Scientist: A tyrosine on one strand stands out among the arginines of this site. The target is a single-stranded DNA-binding protein from Microbulbifer, possibly just one domain of it.

The target sequence is: MAHRRSRNKVFLMGRVTVDFESIVSRNTAIAFNVATTEIWTDRQSGSTQEKTETHRCIAYGNRAEYLIKYGCKGSLIDLEGKLQHRMRTDQHGKDHITAEIVIRDVQIIDDWKSESGYMNSTC

The starting 64-residue minibinder is: GEIVRFGTSEMEKLEEAVEELARENGLEDREKEFFNRVFDYVFDNFDSGEEYDVEEVFEEVKAQ

Computed backbone of the complex, before any changes:
């Protein structure tokens, strides 16, 4: 019987919100967070609404080296990856499930809207 | 060879297996290259949590 393949792909473009955290690894590996912000007008009140979500990302190998060399906290990045869940047990024996995005491809995007202040985004 | 599952919890096993296979094949100076090629192959060809034999993937990648 042929196996039916599932589809698991994540595409995000957003800002790195924390310094890259090195993961103990034989090859280069980092963990970080990416924030995405959605803005809309509430139809009932007419007020501007905003929602920011933060996404845990893991990069290995070439992707990690690229991000370390050219990116930093505050960088705008465009990424493709795979969503995974990891269970961890804390110091009190309680289980936590954390969603993580394992990066396949990533690109740092120049921030064209802040060109006059572009030099303030240091990496 | 070494049986590994695709997932963040098993990356250390994958790294160790690739390092050993590179050494066994006289490819120590290309270990990072092979890790990246094996990672790409596994990412593209296996679902999360699916088991694979690292030696088989390494040989497939090496043959390309």
């Amino acid at each position: 019987m042929a196996h039916r393949r599932s589809r698991n792909k994540v595409f995000l473009m957003g800002r790195v919100t924390v310094d890259f955290e090195s993961i103990v690894s034989r090859n280069t590996a980092i963990a970080f967070n990416v924030a995405t912000t959605e803005i809309w007008t509430d139809r009932q009140s007419g007020s501007t609404q905003e929602k920011t979500e933060t996404h845990r990302c893991i990069a290995y190998g070439n992707r990690a080296e690229y991000l370390i060399k050219y990116g930093c906290k505050g960088s705008l990045i465009d990424l493709e990856g795979k969503l995974q869940h990891r269970m961890r047990t804390d110091q009190h024996g309680k289980d936590h499930i954390t969603a993580e995005i394992v990066i396949r491809d990533v690109q740092i995007i120049d921030d064209w809207k802040s060109e006059s202040g572009y030099m303030n985004s240091t990496c | 060879g070494e049986i590994v599952r695709f997932g963040t919890s098993e990356m250390e096993k994958l790294e160790e297996a690739v390092e050993e296979l590179a050494r066994e094949n006289g490819l120590e100076d290309r270990e990072k290259e092979f890790f990246n090629r094996v990672f790409d192959y596994v990412f593209d060809n296996f679902d999360s949590g699916e088991e694979y034999d690292v030696e088989e993937v390494f040989e497939e990648v090496k043959a390309q």

How are its edits judged?

Colleague: Every structure and every effect on binding comes from computation, with nothing measured. Each round edits the best binder so far, the reference, and is compared with it.

Scientist: The first round changes Glu15 to Tyr, Glu19 to Ser and Phe35 to Thr. Is that a downgrade?

Colleague: Yes, a predicted downgrade, with no reliable pose. In the reference, helix 1 holds a target loop: Glu15 hydrogen-bonds to its Ser25 and Arg26 backbone, and Glu19 forms a salt bridge with Arg26. Phe35, on helix 2, rests against the target's Asn27. Losing a charge pair or a large ring could each matter.

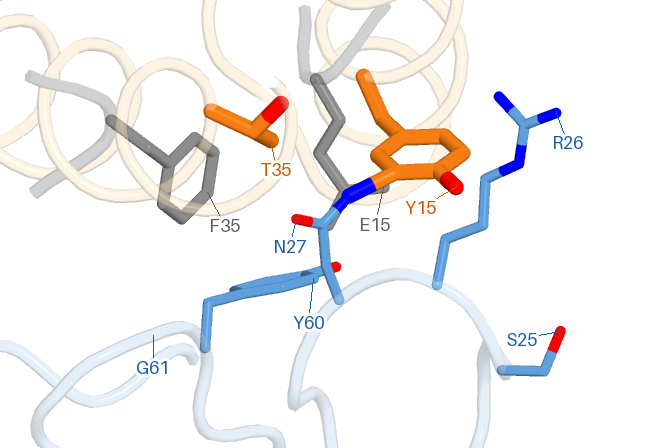
Glu15 to Tyr and Phe35 to Thr near target Ser25, Arg26 and Asn27, with old side chains gray, new ones orange and target residues blue. Dashes in these pictures mark polar contacts in a single prediction; the text counts only contacts that most of the models share.

Scientist: Does Glu16 to Arg, with Asp40 to Thr and Asp44 to Trp, gain or lose affinity?

Colleague: It loses a great deal of predicted affinity, and its placement is uncertain. All three acids pair with target arginines: Glu16 with Arg26, Asp40 with Arg63 and Arg104, and Asp44 with Arg104. The edits remove those negative charges, and the binder's new arginine may be repelled.

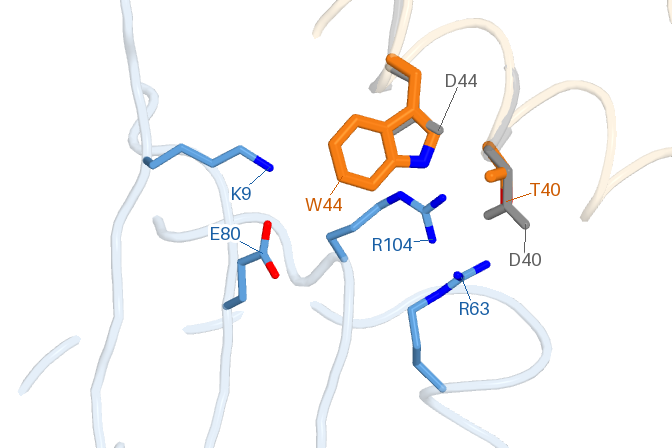
Asp44 to Trp and Asp40 to Thr, laid onto the reference pose, near target Arg63 and Arg104.

Scientist: Do Glu15 to Gly and Asp44 to Asn strengthen the hold?

Colleague: No, modelled binding gets weaker, and no convincing pose emerges. Glycine lacks a side chain for the target's Ser25 and Arg26 and may loosen helix 1. Asparagine keeps aspartate's shape, but not its charge for the target's Arg104.

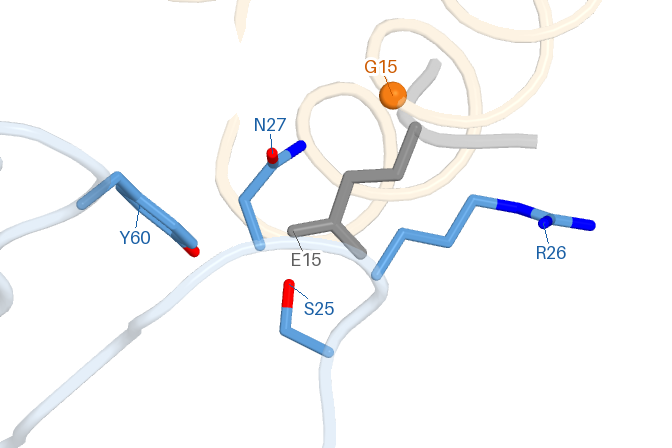
Glu15 to Gly near target Ser25, Arg26 and Asn27.

Scientist: Which way does binding move with Glu16 to Arg, Phe43 to Ile and Ser48 to Glu?

Colleague: Downward in the prediction, without a trustworthy pose. On helix 2, Phe43 lies across the target's Gly81, Lys82, Val102 and Arg104, a patch that branched isoleucine may cover poorly. The loop residue Ser48 hydrogen-bonds to the target's Gln84, and the charge reversal at 16 could also contribute.

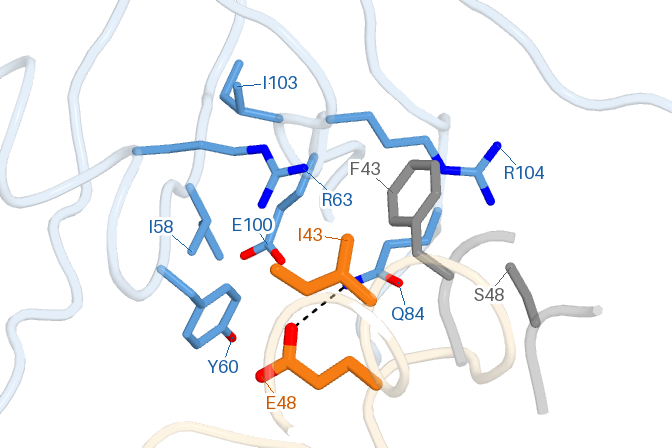
Phe43 to Ile and Ser48 to Glu near target Gln84 and Arg104.

Scientist: Should Gly7 to Ser with Thr8 to Pro count as a downgrade?

Colleague: No, a predicted upgrade, and it becomes the reference. Loop position 7 only grazes the target's Gln84, before and after. Thr8 brushes several target residues, whereas Pro8 settles against Gln84. The binder's Asn36 loses a hydrogen bond to target Asn62. Proline often suits the start of a helix, so the pair may steady this end of helix 1.

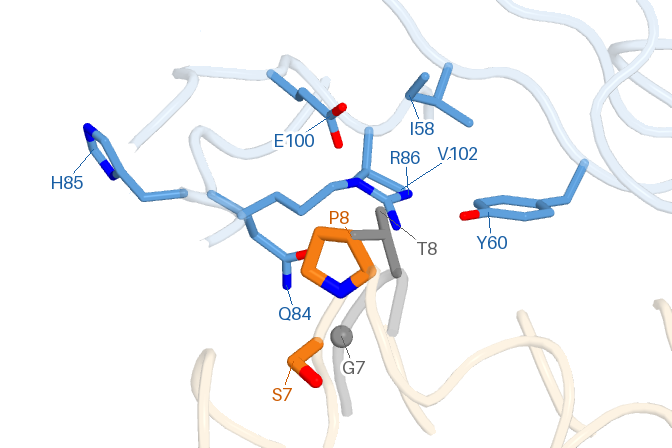
Thr8 to Pro and Gly7 to Ser near target Tyr60, Gln84 and Arg86.

Scientist: What happens to affinity with Phe35 to Tyr and Asp44 to His?

Colleague: Computed affinity falls sharply, and the pose is unresolved. Phe35 now contacts the target's Tyr60 as well as Asn27, where an added hydroxyl might not fit. Histidine cannot replace the salt bridge from Asp44 to target Arg104.

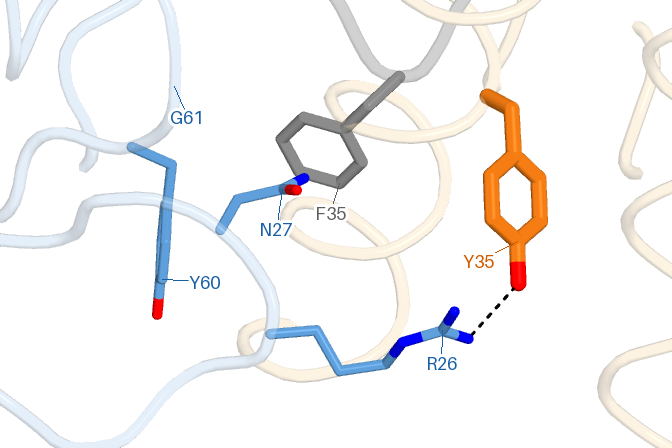
Phe35 to Tyr near target Asn27, Tyr60 and Gly61.

Scientist: Is the grip stronger with Phe35 to Met, Phe39 to Met and Phe43 to Glu?

Colleague: No, it is predicted to be far weaker, with no dependable pose. These rings line one face of helix 2, with Phe39 in the middle against the target's Tyr60, Arg63 and Val102. Flexible methionines and a charged glutamate probably cannot reproduce that broad, nonpolar surface.

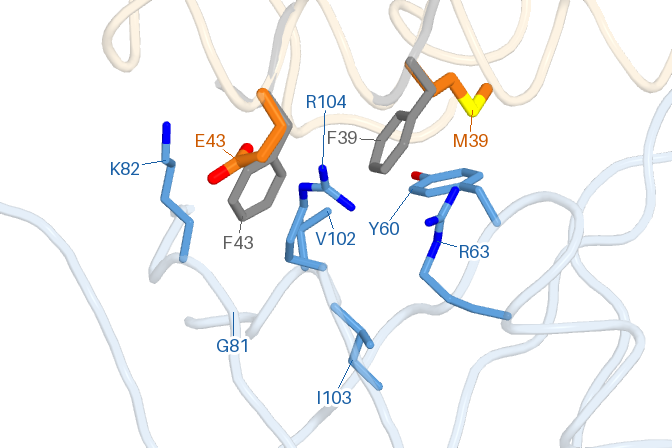
Phe43 to Glu and Phe39 to Met, laid onto the reference pose, near target Tyr60, Val102 and Arg104.

Scientist: In which direction do Pro8 to Thr and Tyr52 to Phe take binding?

Colleague: Predicted binding stays about level, so the reference stands. The pose shifts, and Thr8 meets the target's Ile23 and makes a backbone hydrogen bond to Tyr60. The binder's Phe6 gains contacts while Phe35, Phe39 and Phe46 lose some, perhaps an even trade. Loop position 52 has no lasting contact either way. Proline therefore seems dispensable here.

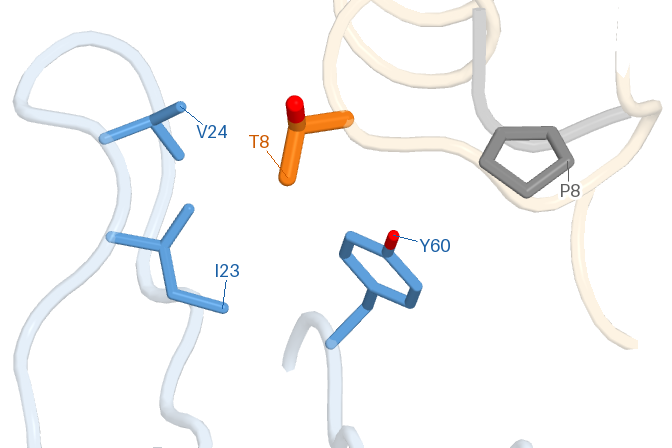
Pro8 to Thr near target Ile23 and Tyr60, with the old binder laid onto the new pose.

Scientist: Is Pro8 to Thr with Phe43 to Ile a step down?

Colleague: Yes, a large predicted step down, with no credible pose. Since Thr8 is tolerated in the previous round, suspicion falls on losing the ring that covers the target's Gly81 and Val102, though Ile43 is not tested alone.

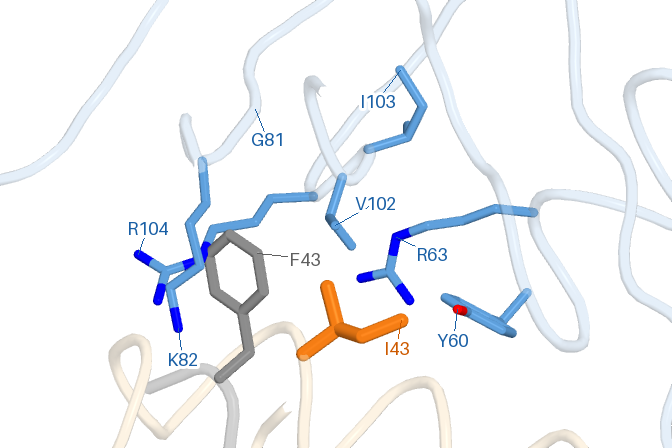
Phe43 to Ile near target Gly81, Lys82, Val102 and Arg104.

Scientist: Do Phe35 to Ile and Asp40 to Glu gain affinity or lose it?

Colleague: They lose heavily in the model, which cannot place the binder confidently. Isoleucine removes the ring beside the target's Asn27 and Tyr60. Glutamate keeps the charge but is longer, possibly misaligning it with target Arg63 and Arg104. Either could be responsible.

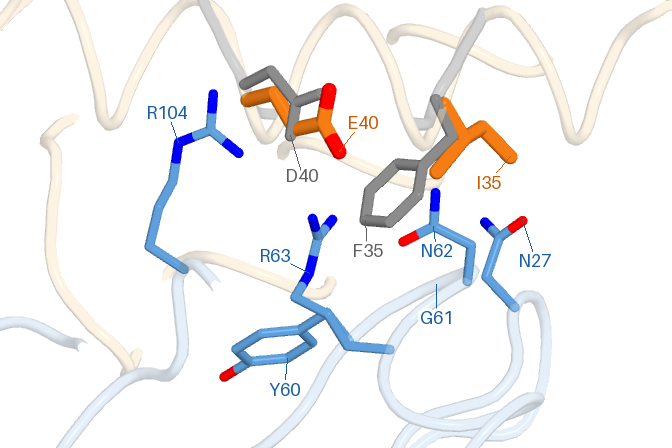
Asp40 to Glu and Phe35 to Ile, laid onto the reference pose, near target Tyr60, Arg63 and Arg104.

Scientist: Do Phe46 to Met and Glu59 to Arg tighten the hold?

Colleague: Yes, predicted binding strengthens, and both edits carry forward. Loop position 46 keeps its backbone hydrogen bond to the target's Lys82, while position 59, on helix 3, has no persistent contact before or after. The binder's Asn36 gains hydrogen bonds to target Asn62 and Arg63, but the edited residues' own contacts don't explain the improvement.

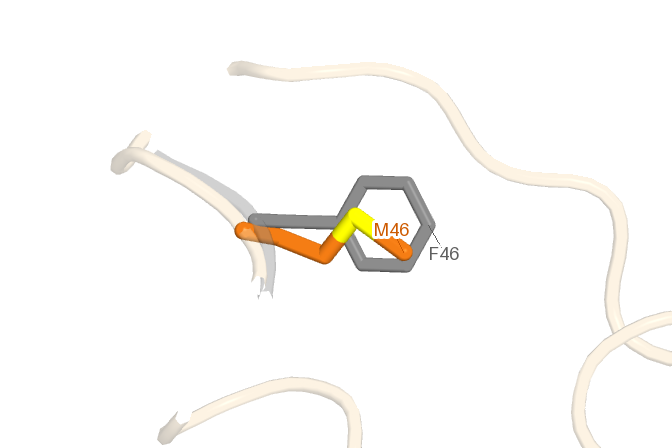
Phe46 to Met, with no target residue close enough to be drawn.

Scientist: Where does binding go with Glu15 to Phe, Asn36 to Asp and Glu51 to Lys?

Colleague: Steeply upward in the prediction, making this the reference. Phe15 trades glutamate's hydrogen bonds for packing against the target's Arg26 and Asn27. Asp36, on helix 2, still touches target Asn62 and bonds to its backbone, but loses the other hydrogen bonds to Asn62 and Arg63. Loop position 51 stays off the interface.

Elsewhere, the binder's Val4 reaches target Gln84, and Phe6 moves from Lys82 to Val102 and bonds to Tyr60 through its backbone. Pro8 and Met46 lose their holds on target Gln84 and Lys82. The new ring and an acid near arginines both plausibly help, but neither is isolated. Tyr15's earlier setback comes with other edits, so it doesn't rule out a ring here.

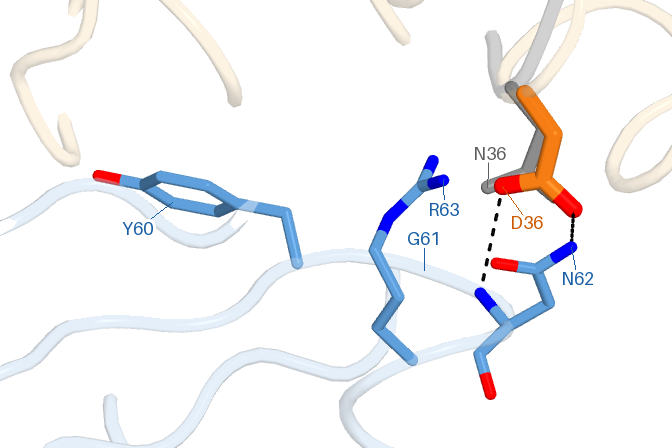
Asn36 to Asp near target Asn62 and Arg63.

Scientist: Would Glu2 to Val with Asp40 to Gln be a downgrade?

Colleague: Yes, a severe one as computed. Glu2, in the opening loop, only skims the target's His85 to Met87, and Val2 makes no steady contact. Gln40 still leans on target Arg104 but loses the salt bridges to it and Arg63. The binder's Asp36 picks up Arg63 and Met46 regains its bond, while Val4 and Phe6 lose contacts. The missing charge at 40 is the likelier cause.

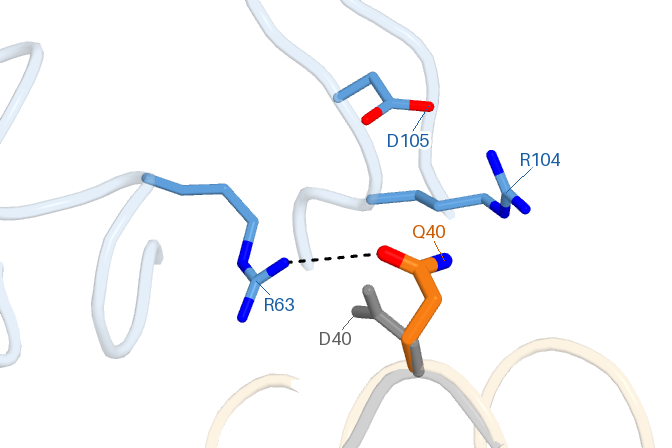
Asp40 to Gln near target Arg63 and Arg104.

Scientist: How does affinity respond to Asp36 to Gln and Asp44 to Tyr?

Colleague: Expected affinity drops a long way, leaving no clear pose. Glutamine may be too long to bond to the target's Asn62 backbone as Asp36 does, and tyrosine gives up the charge pair with target Arg104.

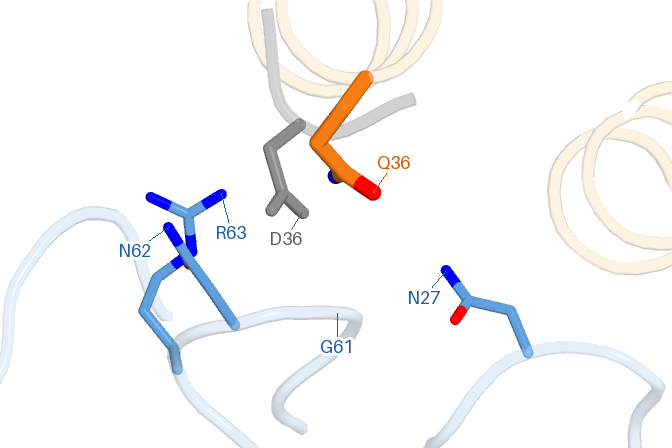
Asp36 to Gln, laid onto the reference pose, near target Asn62 and Arg63.

Scientist: Do Glu2 to Ile, Asp36 to Ala and Asp47 to Thr strengthen binding?

Colleague: No, it is modelled as much weaker, and the pose is in doubt. Alanine's side chain cannot hydrogen-bond to the target's Asn62, and threonine removes a salt bridge between the binder's loop and target Arg5. Those losses probably outweigh the marginal contact at position 2.

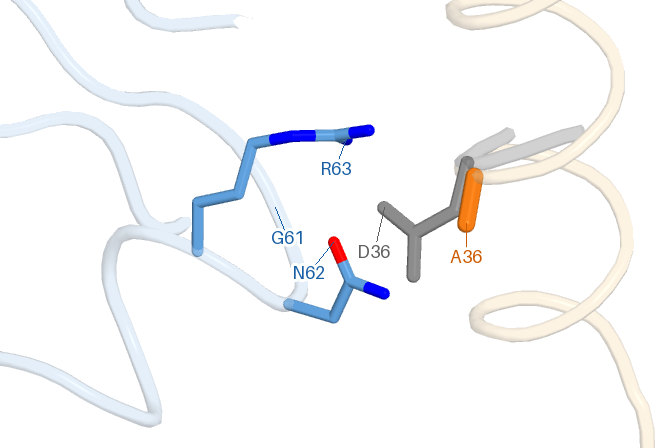
Asp36 to Ala near target Gly61, Asn62 and Arg63.

Scientist: What is the direction for Glu19 to Asn, Asp44 to Asn and Glu50 to Gln?

Colleague: Far downward, by prediction. Asn19 lets go of the target's Arg26, and Asn44 offers Arg104 a hydrogen bond in place of a salt bridge. Loop position 50 remains uninvolved. The binder's Asp40 also loses target Arg104 and Val4 loses Gln84, although Phe6 gains a backbone bond there. Neutral amides appear to be poor substitutes for these acids.

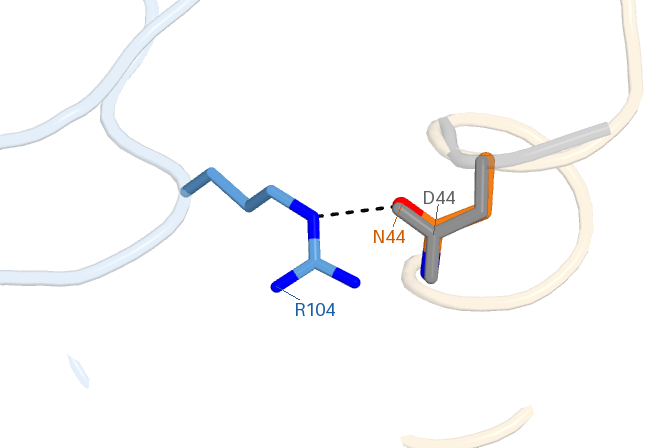
Asp44 to Asn beside target Arg104.

Scientist: Which design comes out best overall?

Colleague: The one from round twelve, which has a confidently modelled interface and far better predicted binding than the start. It carries Gly7 to Ser, Thr8 to Pro, Glu15 to Phe, Asn36 to Asp, Phe46 to Met, Glu51 to Lys and Glu59 to Arg.

Its sequence is: GEIVRFSPSEMEKLFEAVEELARENGLEDREKEFFDRVFDYVFDNMDSGEKYDVEEVFREVKAQ

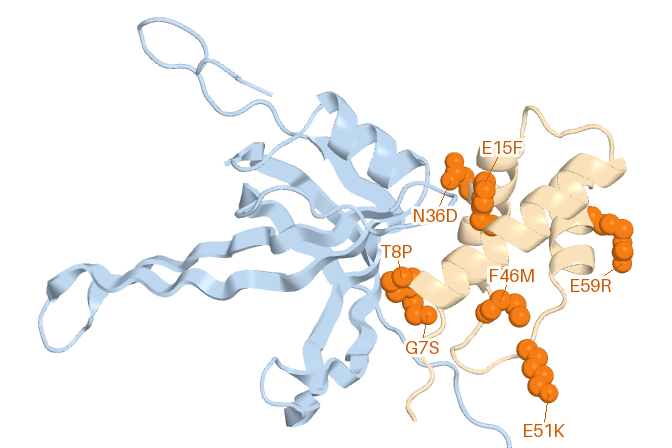
The final complex, with the target pale blue, the binder pale orange and side chains that differ from the start as orange spheres.

Scientist: So what does this target want from a binder?

Colleague: The predictions favor an aromatic face bordered by acids. Phenylalanines at binder positions 35, 39 and 43 cover the target from Asn27 across Tyr60 to Val102, supported by Phe6 and Met11, while Phe15 lies against the Arg26 loop. Binder Asp40 and Asp44 meet target Arg104, with Asp40 also reaching Arg63, and Glu19 and Asp47 pair with Arg26 and Arg5. Binder position 36 appears to suit a short hydrogen-bonding side chain, with aspartate in the best design.

The predictions argue against neutralizing or reversing the acids that face arginines, and against replacing the helix 2 phenylalanines. Because every round combines edits, these patterns are firmer than the case for any single position.